Substitutions in a nanobody against a DUF4019 protein

The target was a DUF4019 domain-containing protein from an unclassified Pseudoxanthomonas.

Target sequence: MAAMRFIKAIERGQHGVLWDAASDAIRTSTPRDLFISSLAHRHHVLGRGLGRRWTAVRVDQPVRADRLPGTYALLEFSVSFGEGARHREMVTLRREEQGIWRLAGYGIRAA

Starting nanobody, numbered sequentially along the chain: DVQLVESGGGLVQPGGSLRLSCAASESTLSKYLVAWYRQGPGEQRELVAVIFSNGKTYYADSVKGRFTISRDNAKNMVYLLMSNLRPEDTAVYYCNRDLFGPWGQGTQVTVSS

Predicted complex (target, then binder):
Amino acid sequence: MAAMRFIKAIERGQHGVLWDAASDAIRTSTPRDLFISSLAHRHHVLGRGLGRRWTAVRVDQPVRADRLPGTYALLEFSVSFGEGARHREMVTLRREEQGIWRLAGYGIRAA
Amino acid sequence: DVQLVESGGGLVQPGGSLRLSCAASESTLSKYLVAWYRQGPGEQRELVAVIFSNGKTYYADSVKGRFTISRDNAKNMVYLLMSNLRPEDTAVYYCNRDLFGPWGQGTQVTVSS
């Protein structure tokens, strides 16, 4: 549910709104301007996703020195960009206080 | 869990070259969008170069023509070849596949003036 809201905001170019709603896992380690420009470059190069289909979810509580403690969900989607081949789009969310899921990562790979 | 490790930094004279490496322990890094970032003394982290999942590349204006991002599928690595280095390239360099973190330790590049 929350993952689709973040994906829609990415595709609409609402990257400042995404920053405002991001987890502390992003906001404490990534400058706002870098966050916005990174998403803008992705959008410029890859374009809008087509035929997006939710394919997997994994929830865990990783113990890593480079990551804030907490409950993380990794959601994976199958998607095409333009006329290109299918890609795997990964959205990572972190459960914040009050049970709200916030954006904690966004990755893309070839299928 | 996948953790990226940066390596290949060092001290180099102006005009010199270094090749930085970005490795992942258990993934097919060569299929991912991977970006190099850097943070100089007292500066904010900035984007340096990107290799996209479709193979296209992007370079910041300050490094265009001097830096080359590439992949090695056989070794599951992404590289940043830095040529004609300048003192202003001095920074800790980071690679990332999730665009925003988590961030590793980075690798220090120092270009002596």
């Amino acid at each position: 549910m929350a993952a689709m809201r973040f994906i829609k905001a990415i595709e609409r170019g609402q990257h400042g709104v995404l920053w405002d709603a991001a987890s502390d896992a992003i906001r404490t380690s990534t400058p706002r301007d870098l966050f916005i420009s990174s998403l803008a470059h992705r959008h410029h190069v890859l374009g809008r996703g087509l035929g997006r289909r939710w394919t997997a979810v994994r929830v865990d509580q990783p113990v890593r020195a480079d990551r804030l403690p907490g409950t993380y969900a990794l959601l994976e989607f199958s998607v095409s960009f333009g006329e290109g081949a299918r890609h795997r789009e990964m959205v990572t969310l972190r459960r914040e206080e009050q049970g709200i899921w916030r954006l904690a990562g966004y990755g893309i790979r070839a299928a | 869990d996948v953790q990226l490790v940066e390596s290949g930094g060092g001290l180099v004279q102006p005009g010199g070259s270094l090749r930085l490496s970005c490795a992942a322990s258990e993934s097919t890094l060569s299929k991912y969008l991977v970006a190099w970032y850097r943070q100089g003394p007292g500066e904010q982290r900035e984007l340096v170069a990107v290799i996209f999942s479709n193979g296209k590349t992007y370079y910041a204006d300050s490094v265009k023509g001097r830096f080359t991002i590439s992949r090695d599928n056989a070794k599951n690595m992404v590289y940043l070849l830095m040529s004609n280095l300048r003192p202003e390239d001095t920074a800790v360099y980071y690679c990332n596949r999730d665009l925003f973190g988590p961030w590793g330790q980075g690798t220090q590049v120092t270009v002596s003036s």

All structures and changes in binding described here were predicted by computation, and none was confirmed by measurement.

The first step put valine in place of Pro102 in the nanobody's CDR3, and the result was a large predicted loss. Proline had rested against the target's Asp66 and Arg67. The variant could not be docked reliably, leaving the cause unclear, and the starting design was kept.

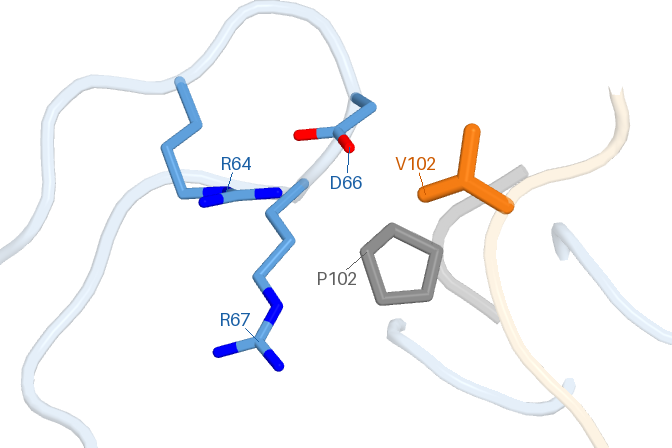
Valine in place of Pro102 near target Arg64, Asp66 and Arg67, with the old side chain gray, the new one orange and target residues blue. The close-ups each come from a single predicted structure, whose polar contacts are dashed; some don't hold up in repeat predictions, and the text doesn't count them.

Tryptophan in place of Tyr58 in CDR2, together with isoleucine in place of Leu99 in CDR3, was predicted to be damaging. The original residues had touched the target's His41 and Tyr106, respectively. No dependable complex emerged, and neither substitution could be blamed alone.

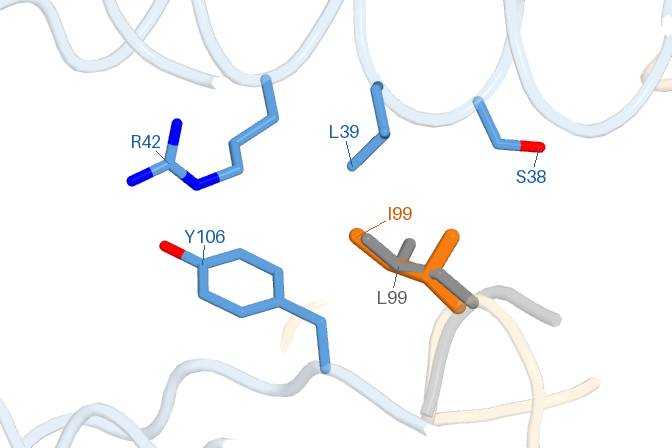
Isoleucine in place of Leu99, with target Ser38, Leu39, Arg42 and Tyr106.

Glutamate in place of Leu33 in CDR1 and threonine in place of Asp98 in CDR3 brought a predicted gain. Glu33 kept the backbone hydrogen bond to the target's Ile108 and reached its Arg42, a plausible partner for an acidic side chain. Thr98 only grazed target Tyr106, to which Asp98 had made a backbone hydrogen bond, while the neighboring Leu99 picked up target Leu39. The pair was carried forward as the best design so far.

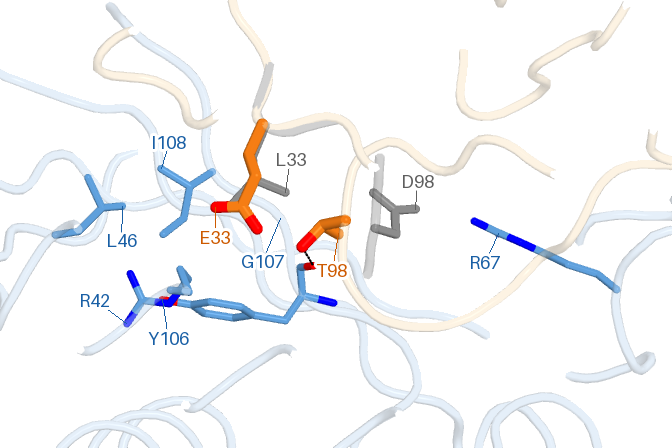
Glutamate in place of Leu33 and threonine in place of Asp98, with target Arg42, Tyr106 and Ile108.

Next came aspartate in place of Glu33 and leucine in place of Phe100 in CDR3, a large predicted loss. Glu33 had reached the target's Arg42, and Phe100 had filled a mostly hydrophobic patch formed by target Ile26, Phe35, Leu39, Gly105 and Tyr106. Both replacements were smaller and may have fallen short, but there was no trustworthy model to show it.

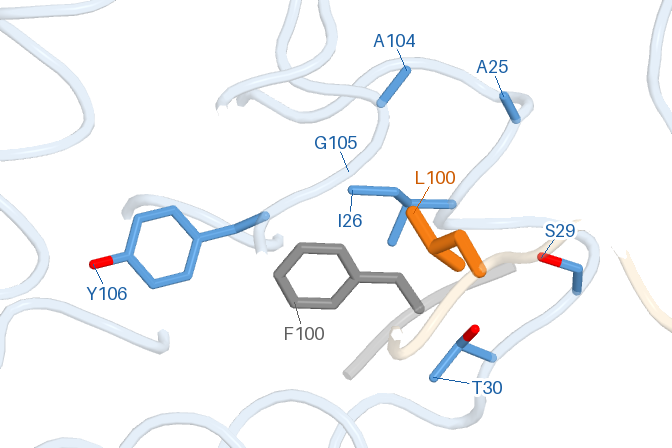
Leucine in place of Phe100, with target Ile26, Gly105 and Tyr106.

Threonine in place of Tyr32 in CDR1 was predicted to be severely damaging. The tyrosine had lain against Met90 and Arg109 on the target's strands. The variant found no convincing position, perhaps because a short side chain cannot replace the broad face that a ring offers to methionine and arginine.

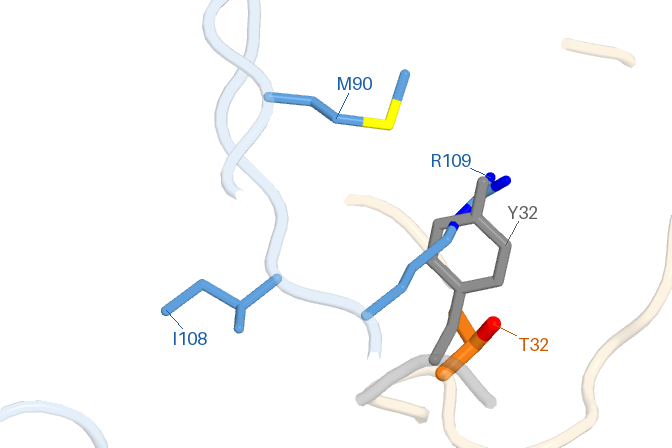
Threonine in place of Tyr32, with target Met90, Ile108 and Arg109.

Methionine in place of Phe100, with glutamine in place of Pro102, was predicted to be tolerated. Met100 gave up the phenylalanine's hydrophobic contacts and only skimmed the target, while Gln102 kept target Asp66 and added Arg67. The effects may have offset each other, and the pair was not retained.

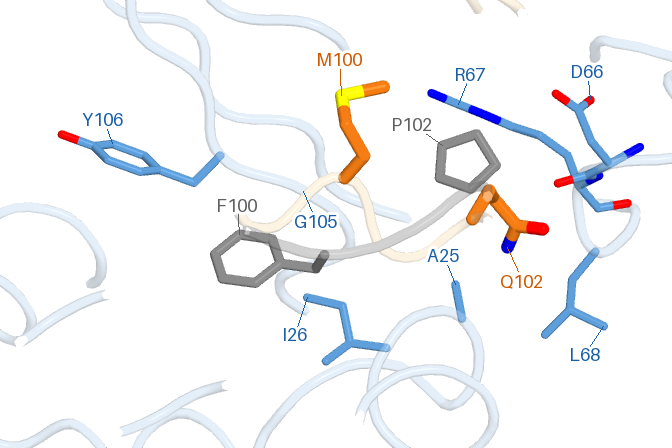
Methionine in place of Phe100 and glutamine in place of Pro102, with target Ile26, Asp66, Arg67 and Tyr106.

A predicted loss followed from glycine in place of Tyr32 and glutamine in place of Lys56 in CDR2. Gln56 met the target's Val45 as lysine had, but Gly32 lost Met90 and hardly reached Arg109. The nanobody's Lys31 and Ser53 also let go of that arginine, and its Arg97 came close to it, like charge against like. Although Glu33 formed a salt bridge with target Arg42, the missing ring probably mattered more.

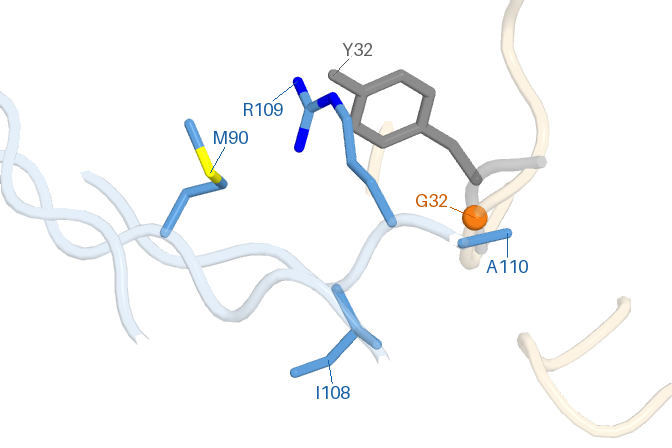
Glycine in place of Tyr32, with target Met90, Ile108, Arg109 and Ala110.

Arginine in place of Lys56 and aspartate in place of Thr98 were predicted to be tolerated, and were not adopted. Arg56 still lay against the target's Val45, and Asp98, like threonine, only brushed Tyr106. Since restoring aspartate had no evident cost here, the earlier gain may have owed more to Glu33, though no step isolated it.

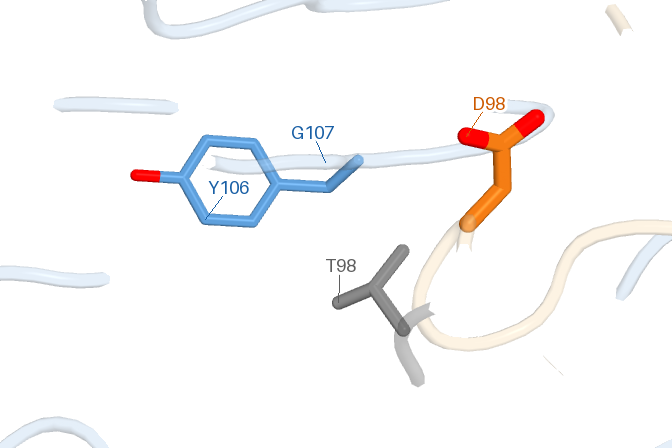
Aspartate in place of Thr98, with target Tyr106 and Gly107.

Leucine in place of Tyr32 and proline in place of Glu33 gave a predicted loss. The nanobody docked differently: Leu32 moved to the target's helical Arg42, Val45 and Leu46, and Pro33 to Ser38 and His41. Proline has no backbone NH to donate, which may have helped undo the pairing with target Ile108.

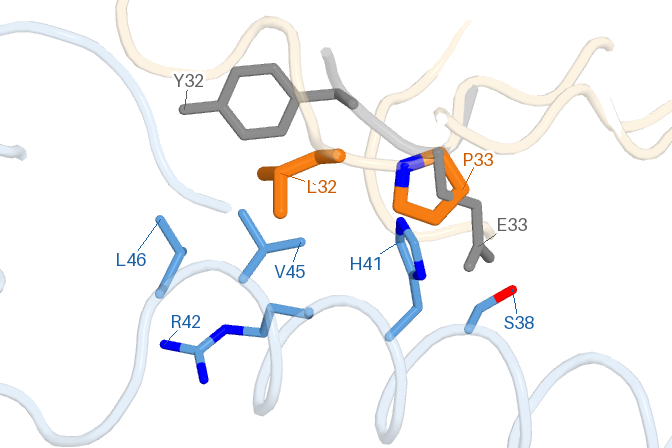
Leucine in place of Tyr32 and proline in place of Glu33 near target Ser38, His41, Arg42 and Val45, with the old binder laid onto the new pose.

Valine in place of Pro102, now made on the design carrying Glu33 and Thr98, was predicted to be advantageous. Valine touched the target's Asp66 just as proline had, so the new interactions lay elsewhere. Glu33 formed a salt bridge with target Arg42, framework Tyr37 hydrogen-bonded to target Ser38, and the backbone of Gly101 bonded to target Ser29. Removing proline's constraint may have let CDR3 settle, but only in this background, given the first step's result. This became the best design so far.

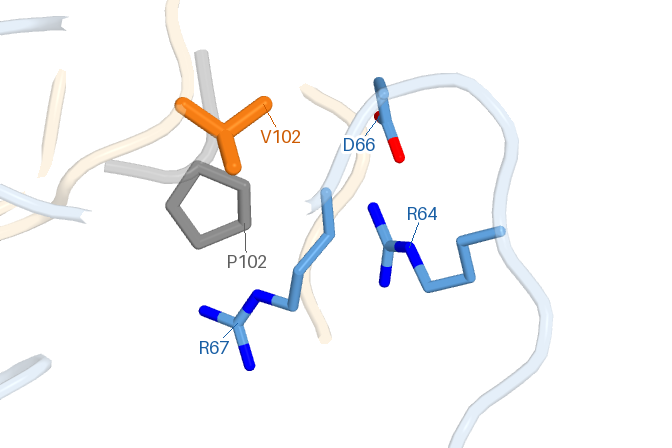
Valine in place of Pro102, with target Arg64, Asp66 and Arg67.

The step with phenylalanine in place of Tyr32 and tryptophan in place of Gly101 in CDR3 ended in a large predicted loss. No reliable complex was obtained. Phenylalanine preserved the ring that had met the target's Met90 and Arg109, so the likelier suspect was tryptophan's bulk where glycine had bonded to Ser29.

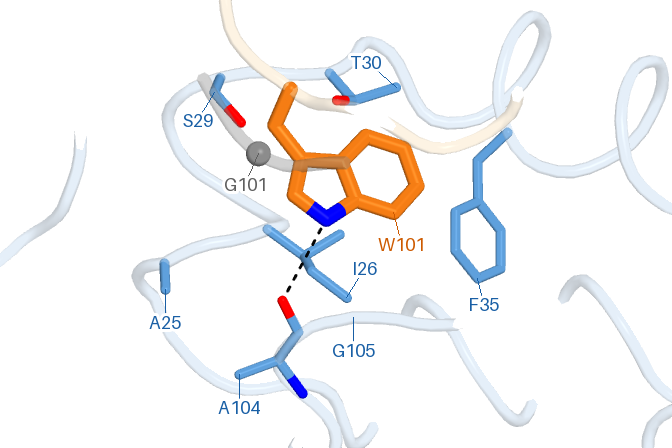
Tryptophan in place of Gly101, with target Ala25, Ile26, Ser29 and Thr30.

In CDR2, tyrosine in place of Phe52 and histidine in place of Ser53 were predicted to be strongly damaging. Tyr52 stayed on the target's helix but lost His41, while His53 kept serine's hydrogen bond to target His87 and also reached Leu46. The bonds from Glu33 to target Ile108 and from Tyr37 to target Ser38 disappeared, suggesting that the added bulk pushed neighboring parts of the interface apart.

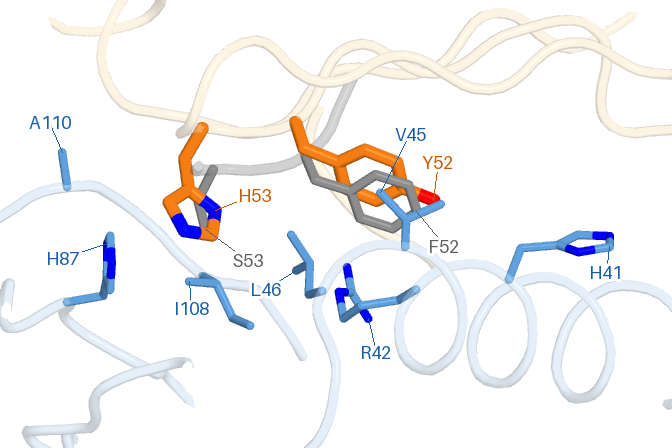
Tyrosine in place of Phe52 and histidine in place of Ser53, with target His41, Val45, Leu46 and His87.

Asparagine in place of Tyr58, combined with leucine in place of Val102, produced a large predicted loss. Tyr58 had both leaned on and hydrogen-bonded to the target's His41, and Val102 had touched Asp66. Losing the ring may have hurt, but the variant's placement was too uncertain to tell.

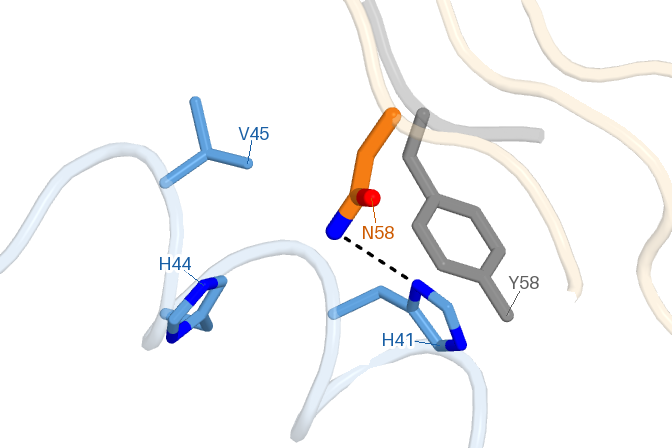
Asparagine in place of Tyr58, with target His41, His44 and Val45.

Alanine in place of Gly101 was predicted to be severely damaging. The hydrogen bond to the target's Ser29 vanished, as did Leu99's backbone bond to target Tyr106 and Tyr32's contact with target Met90. So much disruption from one methyl group suggested that the loop needed glycine's small size or its backbone freedom.

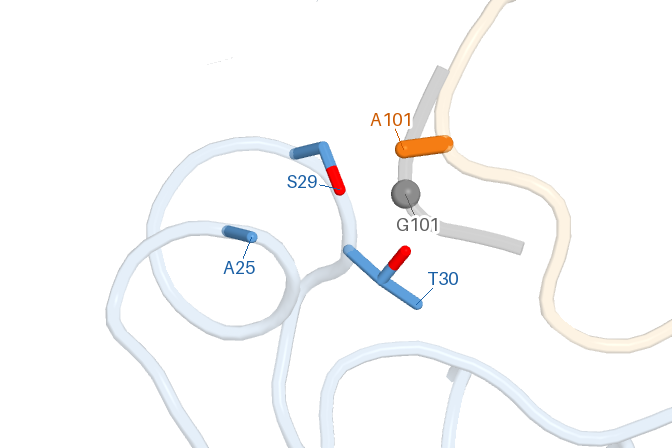
Alanine in place of Gly101, with target Ala25, Ser29 and Thr30.

With asparagine in place of Leu99, the predicted loss was large. Leucine had nestled against the target's Phe35, Leu39 and Tyr106 and made a backbone hydrogen bond to that tyrosine. Asparagine bonded to the backbone of Phe35 but lost Tyr106 altogether. A polar amide was probably a poor match for such hydrophobic surroundings.

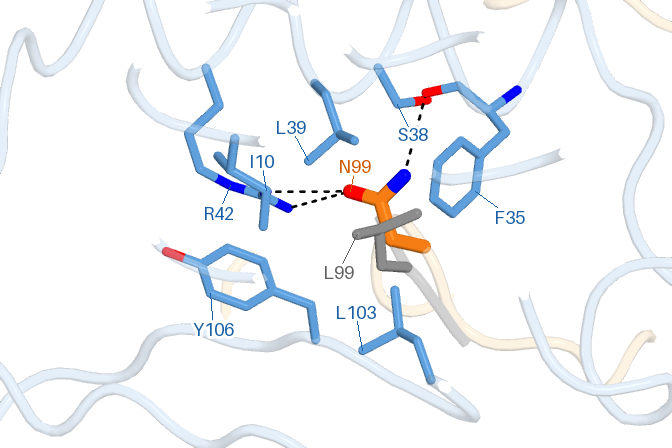
Asparagine in place of Leu99, with target Phe35, Leu39 and Tyr106.

Valine in place of Tyr58 was predicted to be damaging. It still touched the target's His41 but could not hydrogen-bond to it, and Tyr37 lost its bond to target Ser38. A few new contacts elsewhere apparently did not compensate.

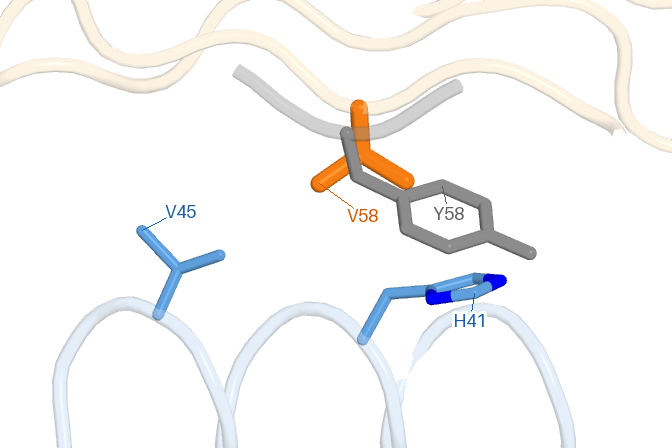
Valine in place of Tyr58, with target His41 and Val45.

Tryptophan in place of Tyr58 and leucine in place of Phe100 yielded a predicted gain. Tryptophan retained both the contact and the hydrogen bond with the target's His41. By this stage Phe100 had left the hydrophobic patch and only grazed target Arg67, and leucine was similarly peripheral, which may explain why the ring could now be spared. The contacts changed too little to account for the gain or assign it to either substitution. Both entered the best design so far.

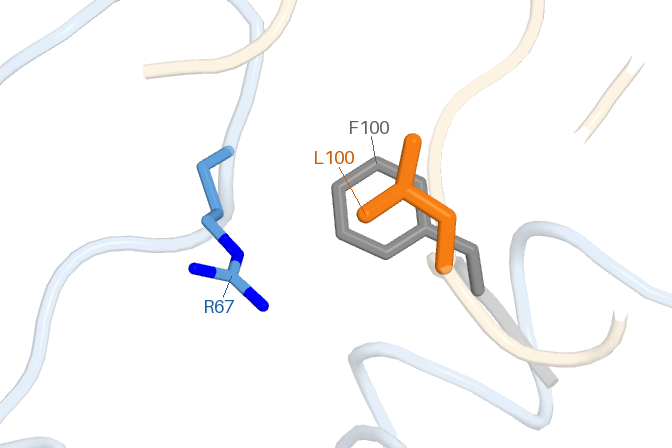
Leucine in place of Phe100, with target Arg67.

Leucine in place of Asn54 in CDR2 and phenylalanine in place of Leu99 were predicted to be strongly damaging. Residue 54 shifted from the target's Leu46 to His87. Phe99 kept the hydrophobic contacts and added target Ser38, but lost the backbone bond to Tyr106, possibly because the ring was too large. In CDR1, Thr28 lost a hydrogen bond to target Arg109.

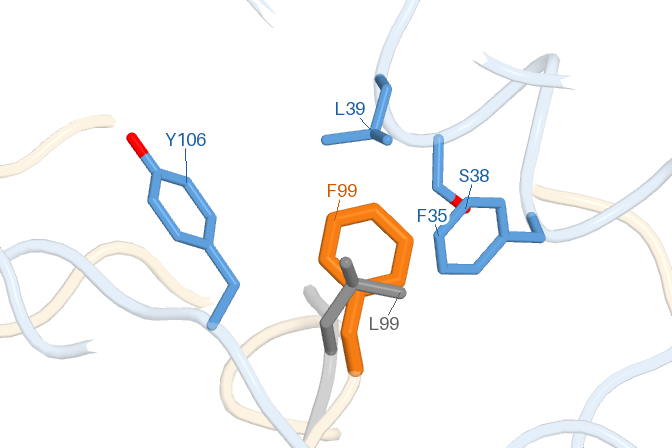
Phenylalanine in place of Leu99, with target Phe35, Ser38, Leu39 and Tyr106.

Isoleucine in place of Leu99 was predicted to be advantageous and was kept. It preserved leucine's contacts and the backbone bond to the target's Tyr106, and extended to Ile26 and Gly105, covering the patch that Phe100 had once occupied. Branching nearer the backbone probably fitted this site better. Ile99 and Trp58 had given a predicted loss together on the starting design, so their value evidently depended on the other substitutions.

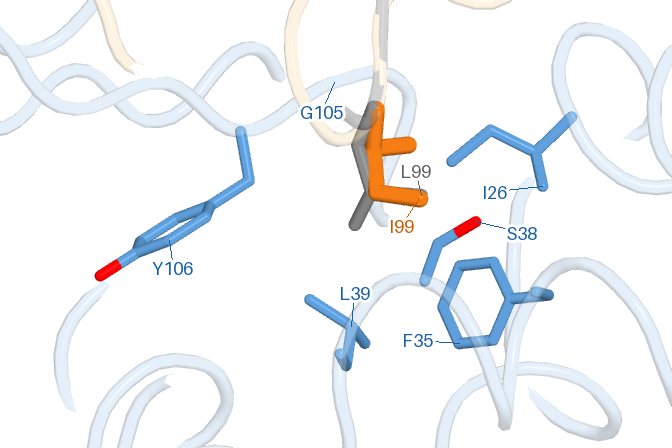
Isoleucine in place of Leu99, with target Ile26, Phe35, Leu39, Gly105 and Tyr106.

The best design overall carried Glu33, Trp58, Thr98, Ile99, Leu100 and Val102. It showed a large predicted gain over the start, with a confidently modelled interface.

Final nanobody: DVQLVESGGGLVQPGGSLRLSCAASESTLSKYEVAWYRQGPGEQRELVAVIFSNGKTWYADSVKGRFTISRDNAKNMVYLLMSNLRPEDTAVYYCNRTILGVWGQGTQVTVSS

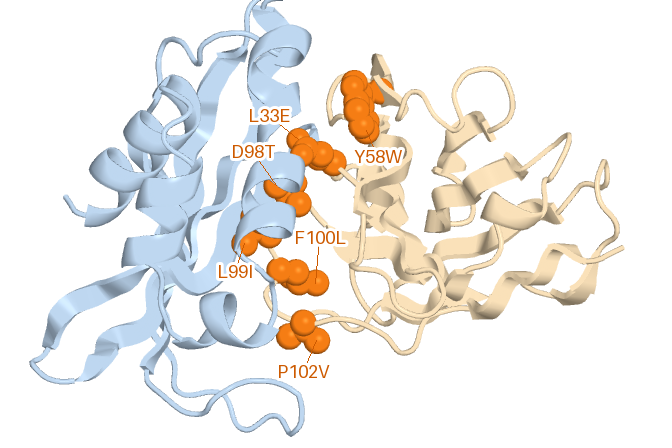
The whole final complex, with the target pale blue, the binder pale orange and the side chains that differ from the start as orange spheres.

Against this target, the predictions favor a nanobody that pairs its backbone with the target's Tyr106, Ile108 and Ala110 and fills the hydrophobic patch around Ile26, Phe35 and Leu39. Isoleucine at nanobody position 99 served that patch best, supported by glycine at 101 and, once Glu33 and Thr98 were present, valine at 102. Positions 56 and 98 appeared more forgiving, as did 100 after it left the patch.

Elsewhere on the nanobody, they favor tyrosine at 32 against target Met90 and Arg109, glutamate at 33 opposite target Arg42, and an aromatic side chain at 58 that can hydrogen-bond to target His41. They argue against shrinking 32 or 58, placing any side chain at 101, making 99 polar, or enlarging 52 and 53 together. Proline at 33 and phenylalanine at 99 also look unfavorable, though each was tried only in a pair. Above all, the predictions favor substitutions that leave the backbone hydrogen bonds intact, each judged in the design that will carry it.